Interviewer: The target is protein Tpau_2998 from Tsukamurella paurometabola: MQPVESSAIEAAGYDPAEQILALRFTGGATYLYYEVPPEVFDDLLAAESTGRFVNGIVKPRFRAVAL

The starting antibody Fv is: VH: EVQLVESGGGLVQPGGSLRLSCAASGFSIKFNEMNWVRQAPGKGLEWVGEIFEFFNKITTHYAESVKGRFTISRDDSKNSLYLQMNSLKTEDTAVYYCARLGKLVDENYRVYHEPAPWGQGTTVTVSS VL: DIVMTQTPLSLSVTPGQPASISCKSSQSLLDDNGTTWLNWVLQKPGQSPQRLIYEASNRVSGVPDRFSGSGSGTDFTLKISRVEAEDVGVYYCMQRLKDPTFGQGTKLEIK

Here is the predicted structure of the unmutated complex.
Amino acid sequence: MQPVESSAIEAAGYDPAEQILALRFTGGATYLYYEVPPEVFDDLLAAESTGRFVNGIVKPRFRAVAL
Amino acid sequence: EVQLVESGGGLVQPGGSLRLSCAASGFSIKFNEMNWVRQAPGKGLEWVGEIFEFFNKITTHYAESVKGRFTISRDDSKNSLYLQMNSLKTEDTAVYYCARLGKLVDENYRVYHEPAPWGQGTTVTVSS
Amino acid sequence: DIVMTQTPLSLSVTPGQPASISCKSSQSLLDDNGTTWLNWVLQKPGQSPQRLIYEASNRVSGVPDRFSGSGSGTDFTLKISRVEAEDVGVYYCMQRLKDPTFGQGTKLEIK
Repeated sequence: MQPVESSAIEAAGYDPAEQILALRFTGGATYLYYEVPPEVFDDLLAAESTGRFVNGIVKPRFRAVAL
Repeated sequence: EVQLVESGGGLVQPGGSLRLSCAASGFSIKFNEMNWVRQAPGKGLEWVGEIFEFFNKITTHYAESVKGRFTISRDDSKNSLYLQMNSLKTEDTAVYYCARLGKLVDENYRVYHEPAPWGQGTTVTVSS
Repeated sequence: DIVMTQTPLSLSVTPGQPASISCKSSQSLLDDNGTTWLNWVLQKPGQSPQRLIYEASNRVSGVPDRFSGSGSGTDFTLKISRVEAEDVGVYYCMQRLKDPTFGQGTKLEIK
């Protein structure tokens, strides 16, 4: 059983008016996620593991663009 | 229409300081990851550092070769990027470019697949 | 740092003939989101660099379709199907998975 390492999120930001989540992964890769409700961002901030939340909730549900 | 114009290069002695400027037009630097890249005479390209902002948090990263000596900043009201270079060494001699290495992001966070601009460069010579 | 190694470092091509440039990275450039963070940059004589290819295989707008990028993981190739005089310059691969690093450059000349 492979342990799940925390995702290496270096920075995160959210624009509630545009409902855009910005994630910068450790090392420098940046993505924008669209149509992200504010409660999802609140849950991200409250998550015990930000990386597991991103992999399990954010990535599967929201359209993303690599910058 | 999208343009980056560097200025402030010149001749300086080792241990000296210079401040480079980069004026951007045709897009807003506030929403974009901005970079400095340099090219020593007859050599290849070397990344110097970047600046970006997520929601009022300015973040900078630097190459190890310049960390502690160079500082990147920006002035959003002038749409301008700066590189403060201190404790200059002869190996810092190069043409310095400002560049957007990634995709264009506008003020509404729409992403465009336009050409990533590089400036024309400004020359820094560090010599006794 | 991710080391980028280009071969050849110099290439002399008869006009109208194909050219191929290899780039190898010291670690995979594919991230967990499916993006491959490999770019190709051209610096024509006396000019500043310009990006040709992003995400390994996508041409930047305005780049002629005789340029194509391919590869995955650690091995990448830039091909020019029919070299023209305007294609002379130095070609760099560059990774953006982490703090950017460039290959040594490949100088393309017309013979």

All structures and outcomes here are computed rather than measured, so every effect on binding is a prediction.

The first trial is H:K57M/H:L104Q, with H: and L: marking the sequentially numbered heavy and light chains, and target residues unprefixed. How does it fare?

Designer: It scores far above the start and becomes the running best. H:K57, in CDR-H2, has no stable contact, whereas methionine lies against strand residues A11, A12 and G13. Their small, nonpolar surface plausibly suits a flexible, uncharged chain. Neither residue at H:104 in CDR-H3 holds a contact, though this trial alone cannot divide the credit.

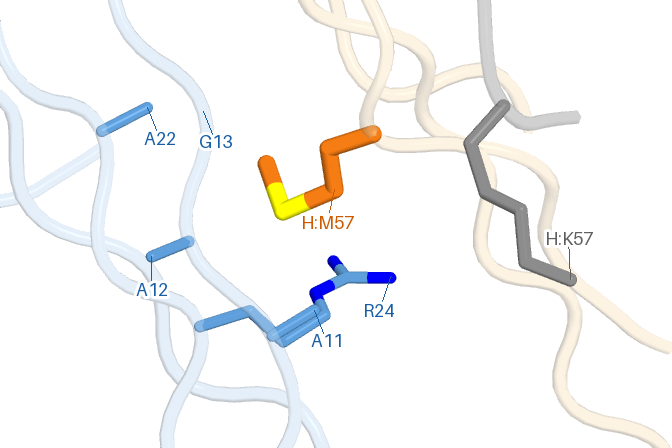
H:K57M near A11, A12 and G13, with the old side chain gray, the new one orange and target residues blue. Each close-up shows one of several predicted models, with close polar atoms joined by dashes; the text goes by what most predictions agree on, which may be fewer bonds.

Interviewer: What about L:D99N, in CDR-L3?

Designer: It is predicted to be harmless but brings no gain, so it is not kept. Both residues form a backbone-to-backbone hydrogen bond with loop residue G27, which needs no side-chain charge.

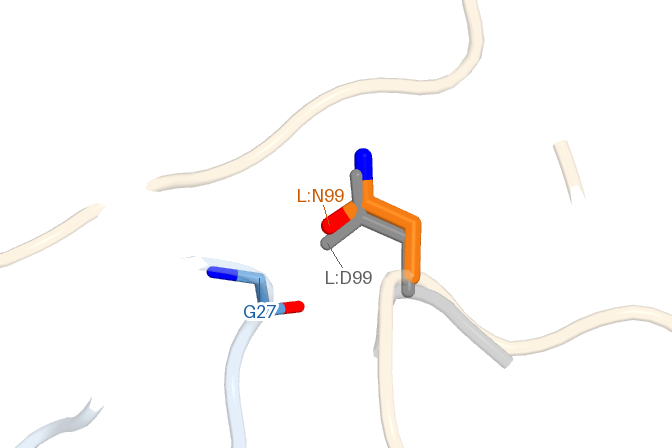
L:D99N beside G27.

Interviewer: And H:V111Y, in CDR-H3?

Designer: It underperforms badly in silico. Valine touches V65; tyrosine also reaches L32 and Y34, but the pose shifts and H:F52 loses T30 and L67. The added reach may cost better packing elsewhere.

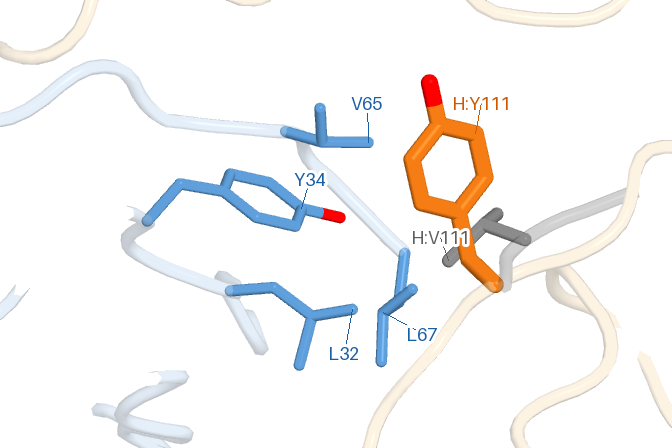
H:V111Y near L32, Y34 and V65, with the old binder laid onto the new pose.

Interviewer: How does H:F55P/H:N108S do?

Designer: It scores about level with the running best, which stays. In CDR-H2, H:F55 rests against Y14 and D15. Proline keeps D15 and trades the Y14 packing for a backbone hydrogen bond, perhaps an even exchange. H:108 has no lasting contact either way.

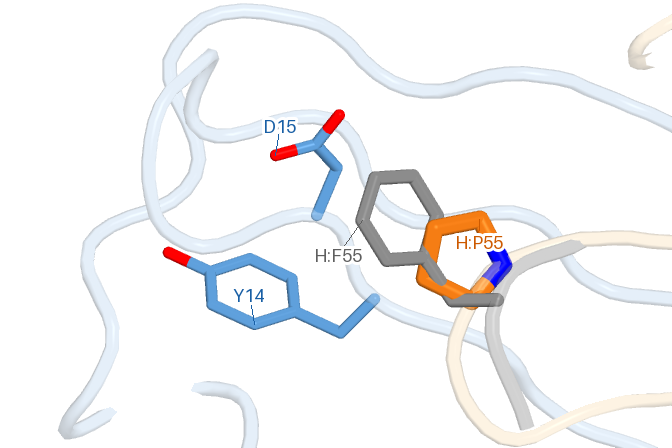
H:F55P beside Y14 and D15.

Interviewer: What does L:D99K do?

Designer: It is predicted to be harmless, without displacing the running best. The backbone bond to G27 survives charge reversal, suggesting that this side chain matters little.

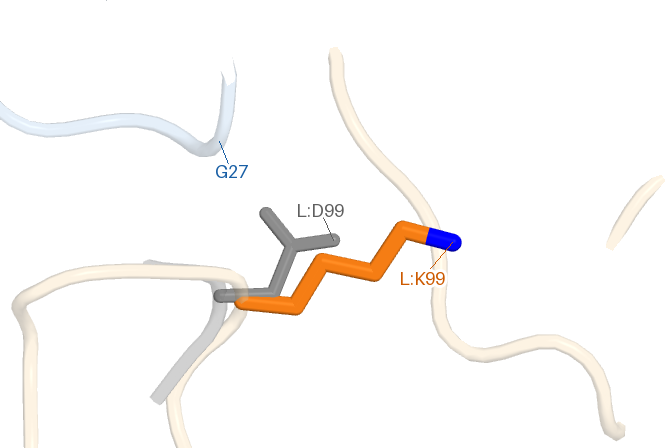
L:D99K beside G27.

Interviewer: And L:W37Q, in CDR-L1?

Designer: It scores about the same and is not adopted. Tryptophan covers A29, Y31, A66 and L67, while glutamine only grazes the first three. Despite its broad contact, the large ring appears dispensable.

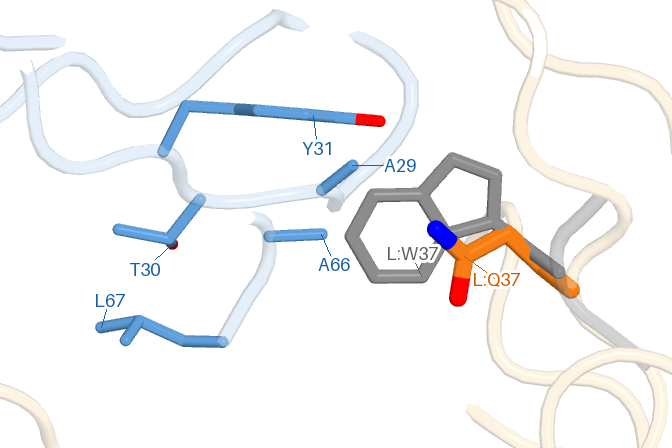
L:W37Q near A29, Y31, A66 and L67.

Interviewer: What happens with H:M57Y/L:E55M?

Designer: The pair scores far below the running best. Tyrosine keeps A11 but leaves A12 and G13 for the target's N-terminal M1, Q2 and P3, while H:F54 loses Y14 and D15. In CDR-L2, L:M55 settles against A66, which glutamate only brushes. The rigid ring may fit the strand poorly, but neither mutation is isolated.

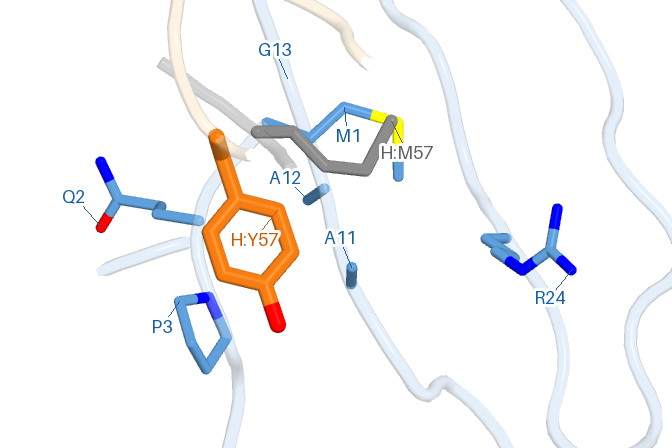
H:M57Y with M1, Q2, P3 and A11 to G13.

Interviewer: What about H:I58K, in CDR-H2?

Designer: It slightly outperforms the running best in silico and is carried forward. Neither residue steadily touches the target, so the contacts do not explain the gain.

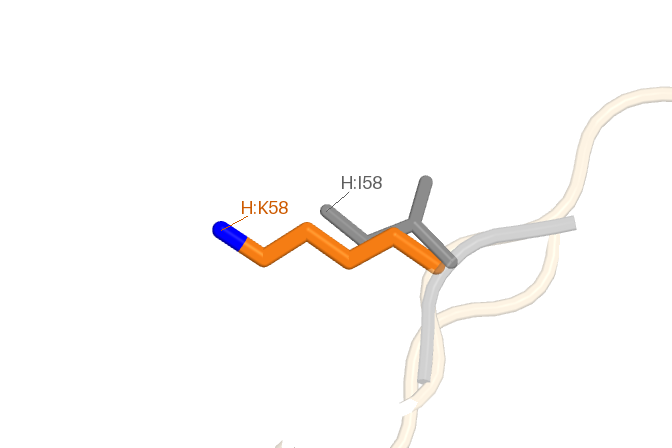
H:I58K, with no target residue close enough to draw.

Interviewer: And H:M57K/H:K58I?

Designer: That is predicted to be very harmful. Methionine's contacts with A11, A12, G13 and A22 give way to lysine's with M1 and P3, while H:58 still has none. This variant differs from the first trial's design only at H:57, and undoing H:I58K should cost little, so the methionine appears to account for most of the difference.

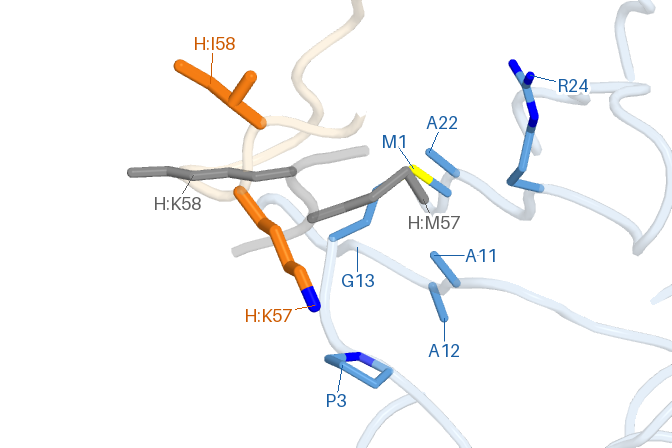
H:M57K/H:K58I with M1, P3, A11 to G13 and A22.

Interviewer: How does H:E33M/L:W37F compare?

Designer: It scores slightly above the running best and replaces it. In CDR-H1, H:33 gives up a salt bridge with R24 and a hydrogen bond to T30 for packing against T30 and L67. The smaller ring at L:37 retains only A66. Nonpolar contact may compensate for the lost polar bonds, but either mutation could supply the gain.

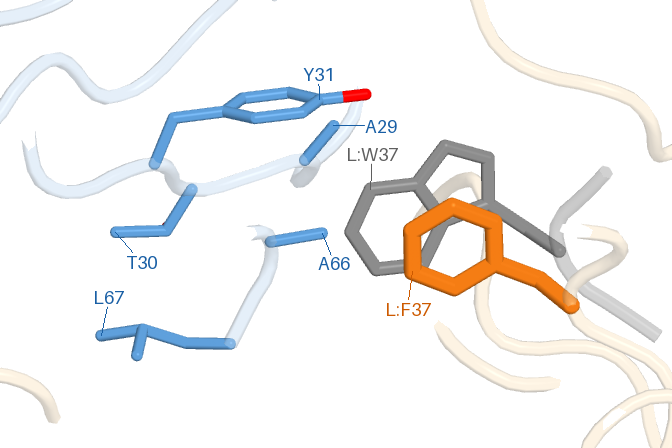
L:W37F near A29, Y31, A66 and L67.

Interviewer: What of H:K103V, in CDR-H3?

Designer: It is predicted to be harmless, though it is not retained. Lysine touches A66 and L67 and hydrogen-bonds to the A66 backbone. Valine keeps only L67, so that bond seems inessential.

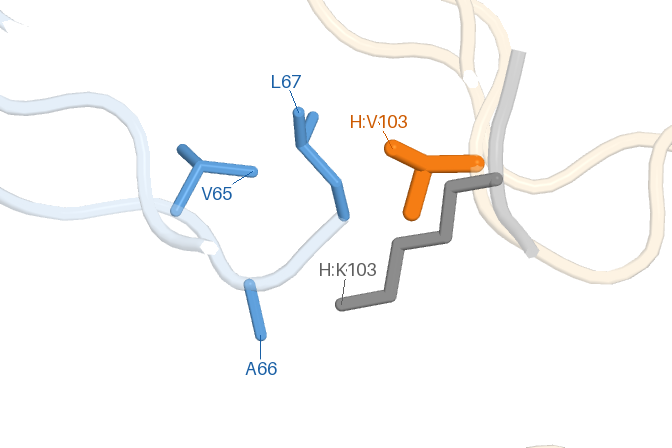
H:K103V near V65, A66 and L67.

Interviewer: And H:N56M/H:T59Y, both in CDR-H2?

Designer: They underperform in silico. H:N56 hydrogen-bonds to the backbone of A12 and Y14; methionine lacks the amide for this and touches F41 instead. Tyrosine preserves threonine's bonding and packing with R24, but H:E50 loses its salt bridge there. Either polar loss could matter.

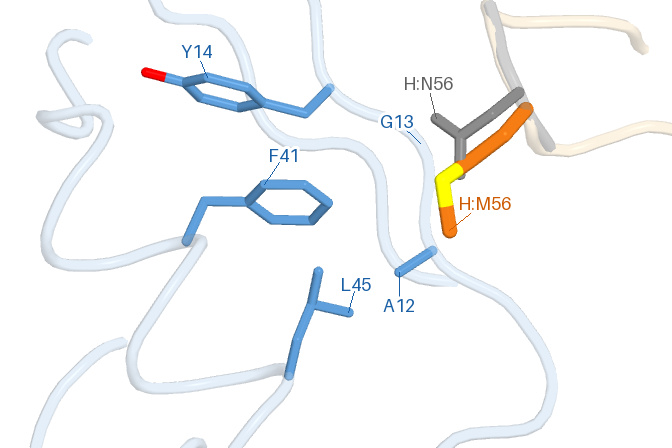
H:N56M with A12, Y14 and F41.

Interviewer: What comes of H:F55P/L:D99N?

Designer: It scores below the running best. Proline again swaps Y14 packing for a backbone bond, but L:N99 now loses the bond to G27, and H:M57 loses R24. Both mutations are tolerated in earlier trials, so the pairing or the changed background may be responsible.

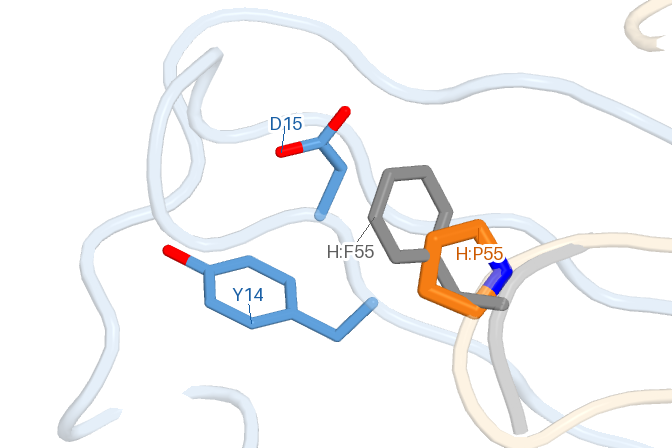
H:F55P next to Y14 and D15.

Interviewer: How about H:V111Y/L:D99N?

Designer: The pair scores roughly level, leaving the running best in place. Tyrosine keeps V65 but loses L67, and L:N99 loses the G27 bond and merely skims R24. Evidently that bond is not always needed, and the effect of tyrosine at H:111 seems to depend on context.

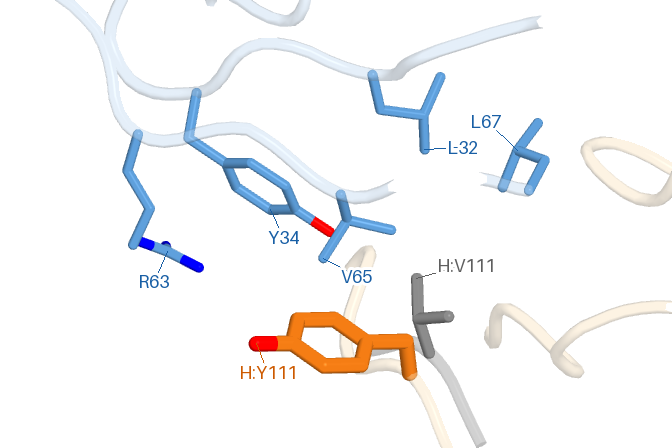
H:V111Y with L32, Y34, V65 and L67.

Interviewer: And L:D31F, in CDR-L1?

Designer: It is predicted to be neutral and is set aside. A hydrogen bond to Y31 gives way to ring packing against G28 and Y31, apparently of similar value.

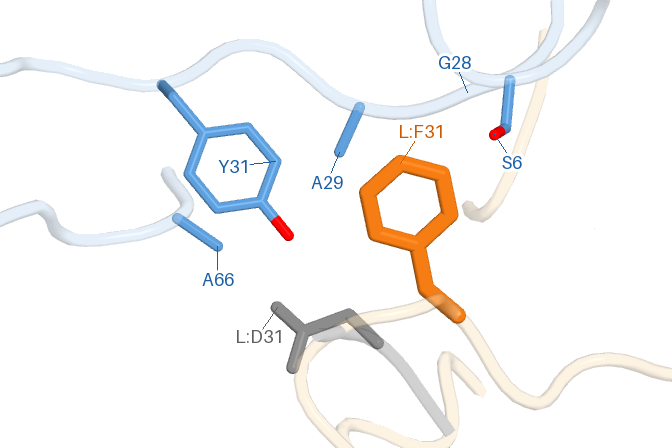
L:D31F near G28 and Y31.

Interviewer: What does H:F52W/H:F54L do?

Designer: It underperforms by a wide margin in silico. In CDR-H2, H:F54 spans G13, Y14, D15, I20 and A22, whereas leucine scarcely reaches A22 and L32. Tryptophan at H:52 keeps A22 and T30 but exchanges L67 for R24. Losing the broad ring contact at H:54 is a plausible cause, although the tryptophan may contribute.

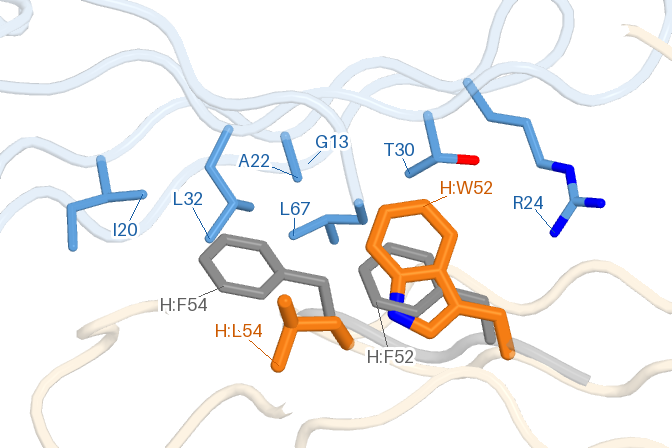
H:F52W/H:F54L with G13, I20, A22, R24, T30 and L67.

Interviewer: And H:M57Y/H:V111F?

Designer: Together they are predicted to be strongly harmful. Tyrosine touches A11, A12 and G13 but lacks methionine's reach to A22, L23 and R24. H:F111 keeps V65 and loses L67, as neighbouring H:K103 and H:V105 also lose L67. A poor ring fit at H:57 is again possible, but the two effects cannot be separated.

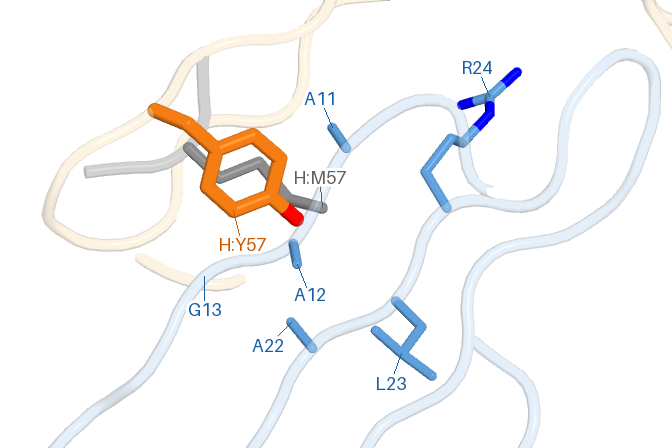
H:M57Y with A11 to G13 and A22 to R24.

Interviewer: Which design is best overall?

Designer: The one carrying H:E33M/H:K57M/H:I58K/H:L104Q/L:W37F, which scores far above the start and has a confidently predicted interface.

Its sequence is: VH: EVQLVESGGGLVQPGGSLRLSCAASGFSIKFNMMNWVRQAPGKGLEWVGEIFEFFNMKTTHYAESVKGRFTISRDDSKNSLYLQMNSLKTEDTAVYYCARLGKQVDENYRVYHEPAPWGQGTTVTVSS VL: DIVMTQTPLSLSVTPGQPASISCKSSQSLLDDNGTTFLNWVLQKPGQSPQRLIYEASNRVSGVPDRFSGSGSGTDFTLKISRVEAEDVGVYYCMQRLKDPTFGQGTKLEIK

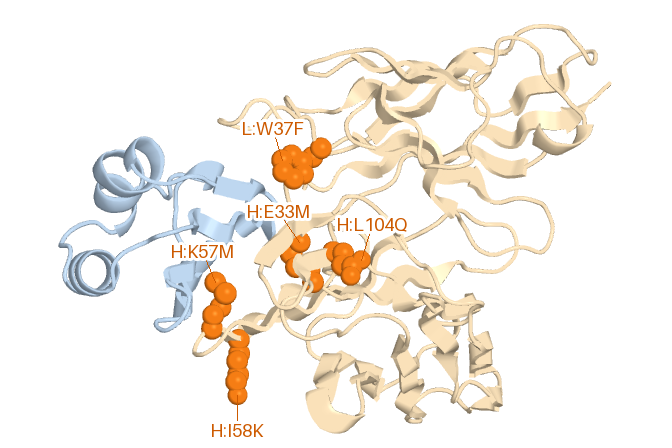
The final complex, with the target pale blue, the binder pale orange and side chains that differ from the start as orange spheres.

Interviewer: What does this target want from a binder?

Designer: The predictions favor close nonpolar packing by CDR-H2 on the strands around A11 and A22. The clearest preference is for flexible methionine at H:57, alongside phenylalanines at H:52 and H:54. Polar contacts border this patch: H:N56 bonds to the target backbone, while acidic H:E50, H:T59 and H:H61 engage R24. At the target's C-terminus, nonpolar H:M33, H:V105 and H:V111 surround L67, and L:R96 bonds to its backbone.

Single substitutions are tolerated at L:31, L:37, L:99 and H:103. The predictions disfavor lysine at H:57 and, on the evidence of paired mutations only, tyrosine there, replacing the H:52 and H:54 phenylalanines, or altering H:N56 and H:T59. No variant with a ring at H:111 scores above its running best, so compact valine is the safer choice there.